# Fitting a minibinder to an ImmA/IrrE family metallo-endopeptidase

A strand on a protein's surface poses a double chemical problem: its backbone needs hydrogen-bond partners in precise positions, while the surrounding greasy, aromatic and charged side chains each need suitable company. Here an 89-residue minibinder faces such a site on an ImmA/IrrE family metallo-endopeptidase from the Bacillus cereus group. All structures and outcomes below come from computation, not from binding measurements.

Target sequence: MCRWIDLKIQHLITKYGTADPFELACALNITIVPSYSAKIFGLFTTYKRVKMIHIYDELSEEMKRFICAHELGHAILHPEVNTPFMRENTLLSTEKIEVQANYFATKLLLSEQDFSKYQTKAQVLMTCGIPPEMQRFLK

Starting binder: GVVRGGGYVLFFVAVRDERGRQLAFAIILPLNASPEELREILERLERRFKKEDRELFKEALRELLEQVRESEMVRREELEEIIRRFISQ

Folding the sequences together gives this model.
């Protein structure tokens, strides 16, 4: 399903020398903006040629990192789509572009770890700061 | 600036004083947002600023007010009133 996404992730890491989503956003001229909303944790937008990732300011740092990676996934895979990250609901979404963005975020954040050292999928995700709902993307 | 997507309106506000201090944030609301929804967001924003930053925060709220005035928000006038109340404090 997602081999082409894996190739895009590897290309980004090779080109920019990092898997950190905040560093990648900077390299891609995407501005990170704190946001406030009752229901939205993240959003990728373009306004007057300025690319922005909006992240709900009150999230934990681990969740902010995941949301940044997810919205970066939209910026890379779906640049013309402005679909918000709706609190925890998007973690469980079955919508194709949201599944792809969640997969992108998960694989990007895992790429800097050698998880052969870990005994369970849950432990791997926790170590990398990835929401447990992403366990479905681990083999 | 105002960005629209997925039934939501985004209000991006950035202001700077002469000393180089700046505030930048976004408020994301559904088109039919209630005044109470905005009030709660503004209360959270206000708690994040020190007293010495209150004038810069009020300048940010004036910018927000203008963006809301030009927006397609369903309950626009009620949202404007909430913002004006925060400016007047």
């Amino acid at each position: 399903m997602c081999r082409w996404i894996d190739l895009k992730i590897q290309h980004l890491i090779t080109k920019y020398g990092t898997a950190d989503p905040f560093e990648l956003a900077c390299a891609l001229n995407i501005t990170i903006v704190p946001s406030y909303s009752a229901k939205i944790f993240g959003l990728f937008t373009t306004y007057k040629r300025v690319k922005m990732i909006h992240i709900y300011d009150e999230l934990s740092e681990e969740m902010k990192r995941f949301i940044c990676a997810h919205e970066l996934g939209h910026a890379i895979l779906h640049p013309e789509v402005n679909t918000p990250f709706m609190r925890e609901n998007t973690l469980l979404s079955t919508e194709k572009i949201e599944v792809q963005a969640n997969y992108f975020a998960t694989k990007l954040l895992l790429s800097e770890q050698d998880f052969s050292k870990y005994q369970t999928k849950a432990q791997v995700l926790m170590t990398c700061g990835i929401p447990p709902e992403m366990q479905r993307f681990l083999k | 600036g105002v960005v629209r997507g997925g039934g939501y309106v985004l209000f991006f506000v950035a202001v700077r004083d002469e000393r180089g201090r700046q505030l930048a944030f976004a408020i994301i609301l559904p088109l039919n947002a209630s005044p109470e929804e905005l009030r709660e967001i503004l209360e959270r924003l206000e708690r994040r600023f020190k007293k010495e930053d209150r004038e810069l925060f009020k300048e940010a709220l004036r910018e927000l007010l203008e963006q809301v005035r030009e927006s397609e928000m369903v309950r626009r006038e009620e949202l404007e009133e909430i913002i004006r109340r925060f400016i007047s404090q």

At the start, the binder's third strand pairs with the target backbone at Pro34 and Tyr36. Its first two strands add side-chain packing, and its first helix leans on target Tyr36. Swaps always refer to binder residues, and each mutant is built on, and compared with, the best design so far.

## The paired strand and its surroundings

With p.Ile28Arg, predicted affinity falls. Binder Ile28 packs against target Ile40, and its backbone hydrogen-bonds to Tyr36 and Ser37. The mutant cannot be placed reliably, but a long, charged side chain is plausibly ill suited to this greasy contact. Ile28 stays.

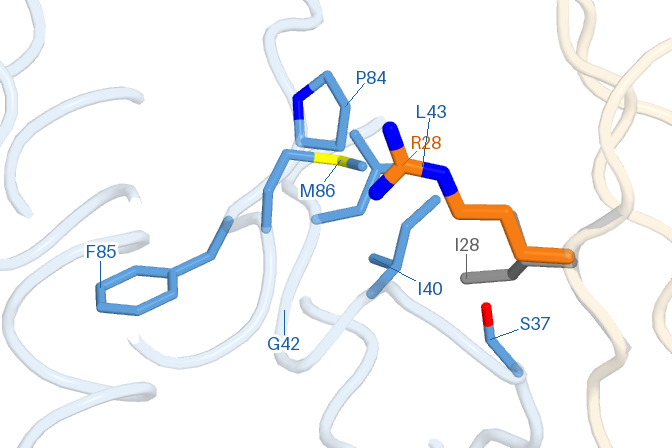
The p.Ile28Arg swap overlaid on the earlier pose near target Ser37, Ile40 and Leu43, with the old side chain gray, the new one orange and target residues blue. Dashes in these pictures mark polar contacts in a single prediction; the text follows the consensus of the predictions, so the two can differ.

The triple mutant p.Val2Ala + p.Ala26Pro + p.Ile28Ala also lowers predicted affinity and is set aside. Val2 only grazes target Tyr47, whereas Ala26 pairs with the backbone of Pro34 and Tyr36. Proline lacks the amide hydrogen that such pairing uses, and alanine at 28 offers Ile40 little surface. Either could matter, but the swaps come together and the binding mode is uncertain.

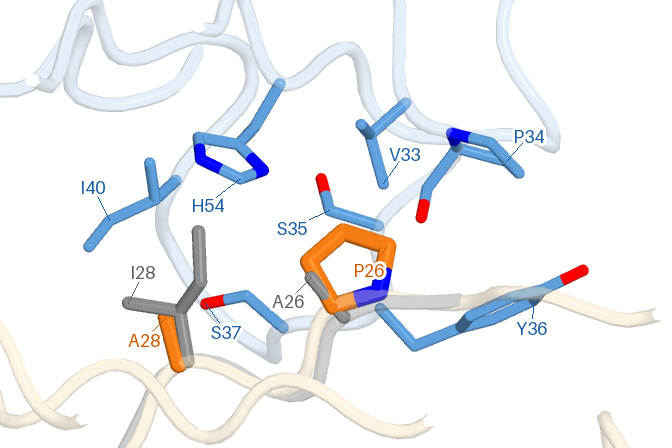
The p.Ala26Pro and p.Ile28Ala swaps overlaid on the earlier pose beside target Pro34, Tyr36 and Ile40.

For p.Phe12Ile + p.Ile28Leu + p.Ile41Gln, predicted affinity falls, so none is kept. The original residues touch target Val33, Ile40 and Tyr36, respectively. Three hydrophobic contacts change at once, and no dependable model shows which suffers.

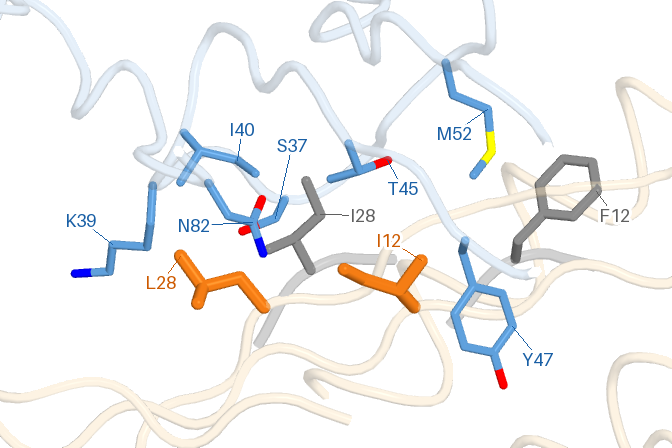
The p.Ile28Leu and p.Phe12Ile swaps, with target Ile40, Tyr47 and Met52.

Predicted affinity rises with p.Pro30Leu, which becomes the best design so far. Pro30 has no consistent partner, while leucine packs against target Lys39, whose long hydrocarbon stem can serve as a greasy surface. Binder Tyr8 also gains packing on Leu43 and a hydrogen bond to the backbone of Asn82, so some of the benefit may be indirect.

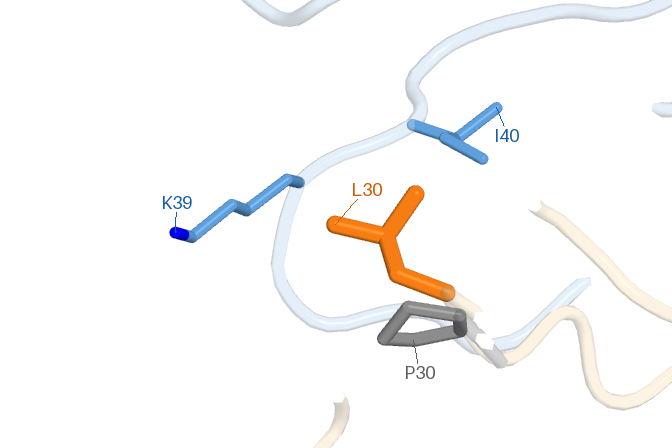
The p.Pro30Leu swap beside target Lys39 and Ile40.

## From the helix across the sheet

The swap p.Arg44Lys leaves predicted affinity essentially unchanged, and arginine is retained. Both side chains hydrogen-bond to target Tyr56 and lie against Glu58. Their shared length and positive charge probably make them interchangeable here.

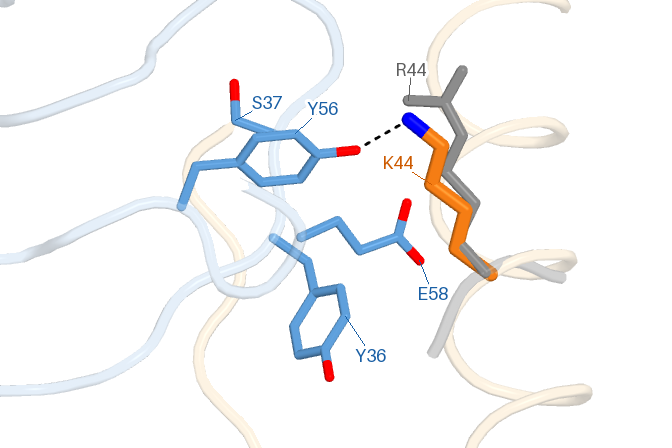
The p.Arg44Lys swap near target Tyr56 and Glu58.

Introducing p.Ile28Phe makes predicted affinity fall. Ile28 now nestles among target Ser35, Ile40 and Leu43. No clear pose emerges for phenylalanine, which is discarded; its rigid ring may be too bulky, suggesting that greasiness alone is insufficient.

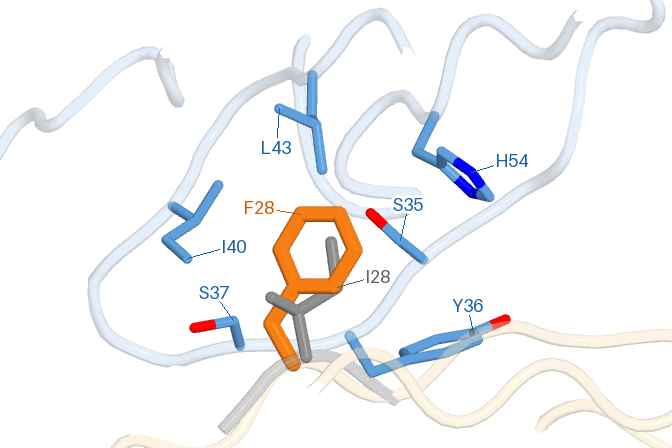
The p.Ile28Phe swap among target Ser35, Ile40 and Leu43.

With p.Phe25Leu, predicted affinity falls sharply. Binder Phe25 rests on target Tyr36. The mutant's placement is unresolved, but leucine probably cannot replace the broad contact between two aromatic rings. Phe25 remains.

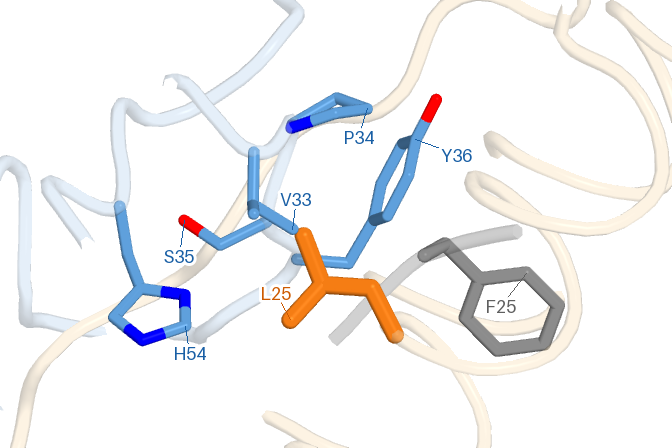
The p.Phe25Leu swap overlaid on the earlier pose near target Pro34 and Tyr36.

A large fall in predicted affinity follows p.Phe12Leu, which is also dropped. Phe12 spans target Val33 and Tyr47, and a smaller side chain may fail to reach both, although no trustworthy pose confirms this. The earlier mutant carrying isoleucine here is consistent with that reading.

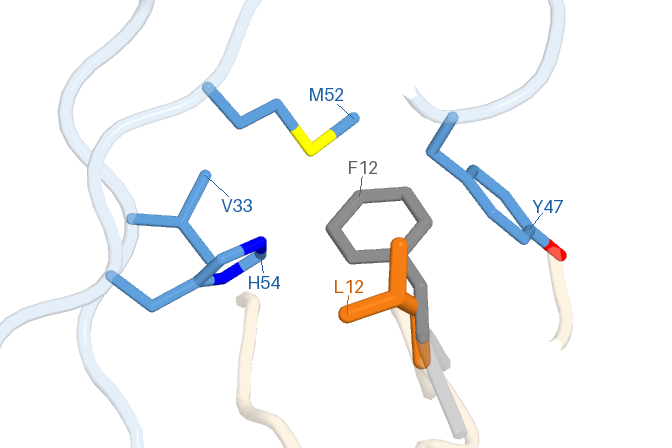
The p.Phe12Leu swap overlaid on the earlier pose near target Val33, Tyr47 and Met52.

For p.Tyr8Phe, predicted affinity falls steeply, and tyrosine stays. Tyr8 packs against target Ile40, Leu43 and Pro84 and hydrogen-bonds to the backbone of Asn82. Phenylalanine lacks only the hydroxyl, so that polar group seems important, though the mutant yields no reliable pose to show why.

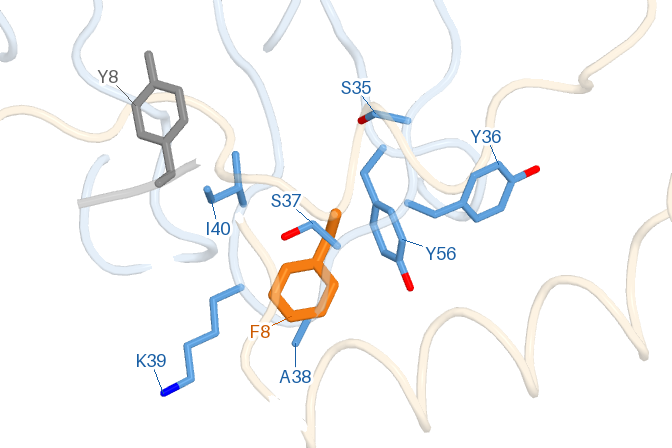
The p.Tyr8Phe swap overlaid on the earlier pose, with target Ser37, Lys39 and Ile40.

Predicted affinity falls with p.Ile28Gln, so isoleucine again stays. The mutant's position is uncertain, but a polar amide is probably a poor substitute against target Ile40 and Leu43.

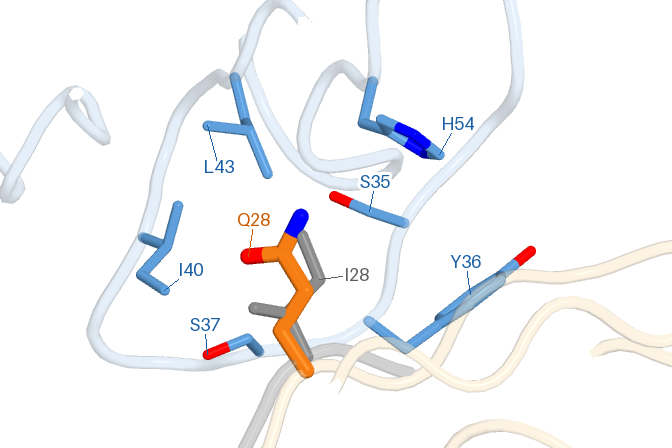
The p.Ile28Gln swap near target Ser35, Ile40 and Leu43.

The combination p.Val3Ile + p.Ala24Gln + p.Ile27Val raises predicted affinity, and all three swaps join the best design so far. Val3 has no steady partner in the preceding design, whereas the larger isoleucine reaches target Tyr47. Positions 24 and 27 merely brush Pro34 and Tyr36, both before and after. The added packing is a plausible explanation, but no mutant isolates it.

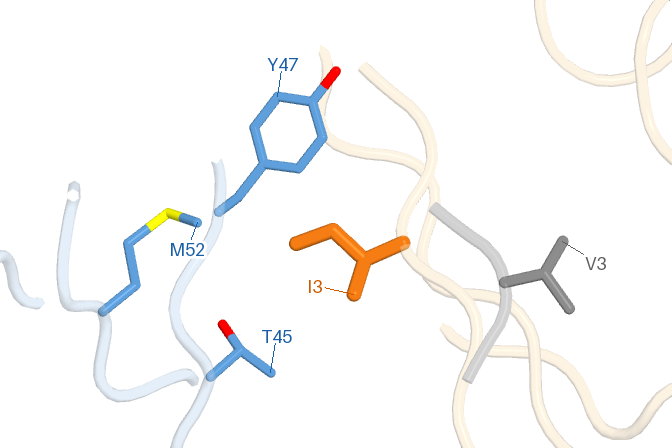
The p.Val3Ile swap near target Thr45, Tyr47 and Met52, with the old binder overlaid on the new pose.

## The helix beside target Tyr36 and Glu58

With p.Leu45Ile, predicted affinity falls, and leucine is kept. Both isomers pack on target Tyr36, and binder Ile3 even gains a contact with Thr45, so the contacts do not explain the loss. Isoleucine's branch near the backbone may suit the helix less well.

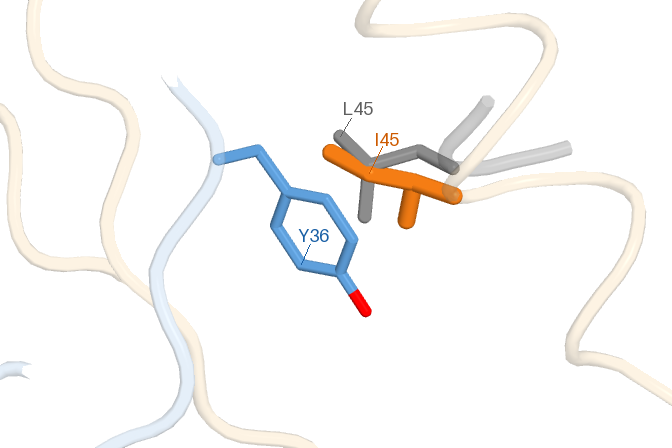
The p.Leu45Ile swap beside target Tyr36.

The mutant p.Arg44Phe shows a large fall in predicted affinity and goes no further. Arg44 lies against target Glu58. No convincing pose is found with phenylalanine, whose uncharged ring has little to offer an acidic neighbor.

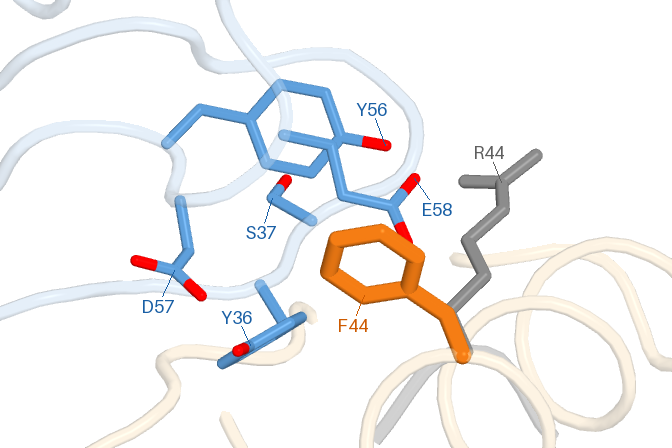
The p.Arg44Phe swap overlaid on the earlier pose near target Tyr56, Asp57 and Glu58.

Predicted affinity also falls sharply with p.Arg44Val, leaving arginine in place and the mutant's pose unsettled. Valine is short as well as uncharged. Since lysine is tolerated, the likely requirement beside target Glu58 is a long, positive side chain.

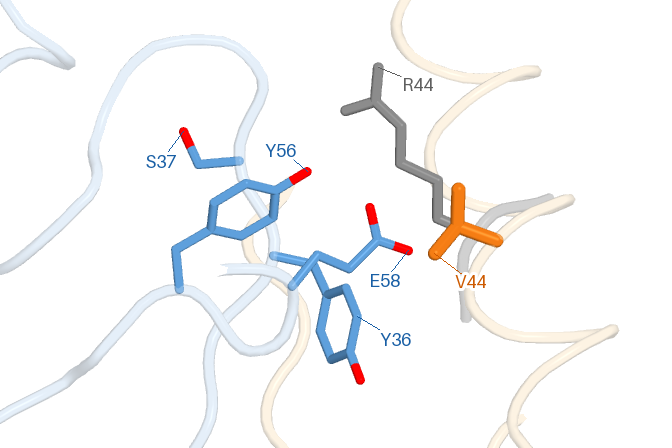
The p.Arg44Val swap overlaid on the earlier pose near target Tyr56 and Glu58.

## The strand and helix around target Ser35 to Ala38

With p.Ala26Ser, predicted affinity rises sharply, giving a new best design so far. Alanine simply packs on target Ser35. Serine preserves the backbone pairing with Pro34 and Tyr36, hydrogen-bonds to Ser35 and His54, and packs on His54. Its small hydroxyl apparently satisfies two polar neighbors without disturbing the strand. Elsewhere, binder Ile3 gains contact with Thr45, Phe25 reaches Pro34 and Arg48 hydrogen-bonds to Tyr36, while Ile28 loses touch with Ser35.

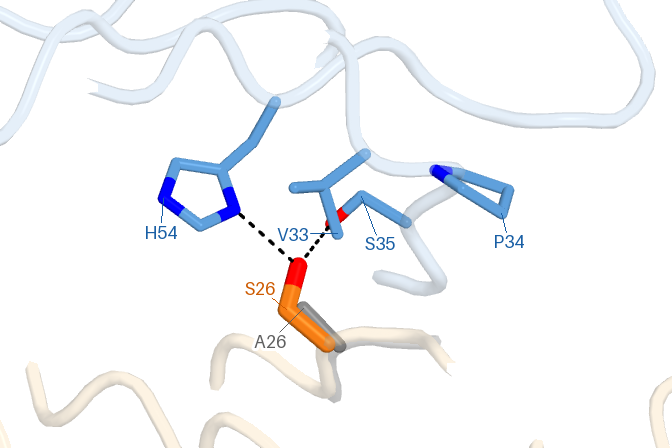
The p.Ala26Ser swap beside target Pro34, Ser35 and His54.

For p.Ile28Val + p.Glu37Trp + p.Ile41Ser, predicted affinity falls a long way, and the set is rejected. Val28 keeps the backbone bonds and touches target Ile40 but loses Leu43. Trp37 packs on Ala38, as glutamate does. Ser41 still meets Tyr36 but loses Ser37, and binder Phe25 parts from Pro34. Thinner packing may explain the fall, though no single swap can be blamed.

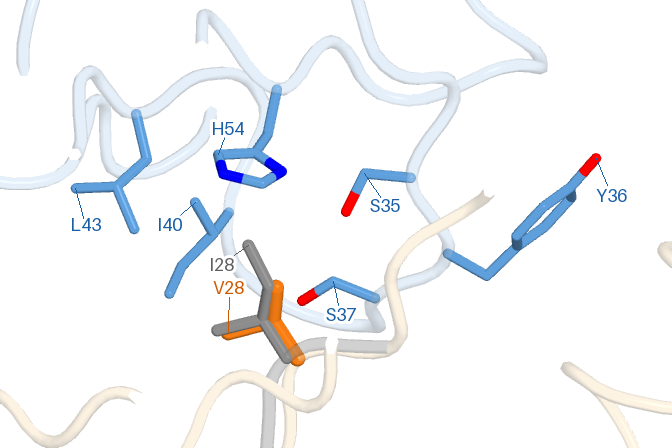
The p.Ile28Val swap near target Ser35, Ile40 and Leu43.

## What this target asks of a binder

The best design overall carries p.Val3Ile + p.Ala24Gln + p.Ala26Ser + p.Ile27Val + p.Pro30Leu. Its predicted affinity is far above that of the start, and its interface is modelled with confidence.

Final binder: GVIRGGGYVLFFVAVRDERGRQLQFSVILLLNASPEELREILERLERRFKKEDRELFKEALRELLEQVRESEMVRREELEEIIRRFISQ

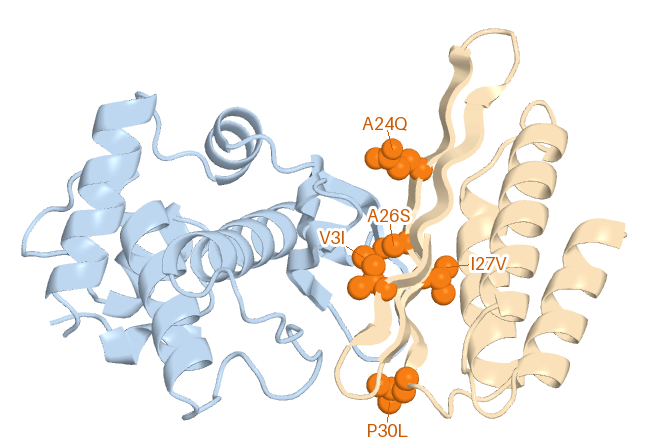
The final complex, with the target pale blue, the binder pale orange and side chains that differ from the start shown as orange spheres.

The predictions favor a strand that pairs with target Pro34 and Tyr36, with a small hydroxyl at binder position 26 for Ser35 and His54. At position 28 they favor isoleucine against Ile40 and Leu43; charged, polar and aromatic replacements each fare worse, as do combinations containing alanine, leucine or valine there.

Around that strand, the models favor aromatic binder residues: Phe12 against target Val33 and Met52, Phe25 against Pro34 and Tyr36, and Tyr8 against Leu43 and Pro84. Tyr8's hydroxyl appears valuable, although its bond to Asn82 is not among the final contacts. Leu30 adds packing on target Lys39, and Ile3, never tested alone, covers Thr45 and Tyr47.

On the helix, the favored arrangement places binder Ile41 and Leu45 against target Tyr36, with Arg44 and Arg48 forming salt bridges to Glu58 and Asp57, respectively. The predictions argue against trading the phenylalanines for leucine, putting isoleucine at 45, or replacing the long, positive side chain at 44 with a hydrophobic one.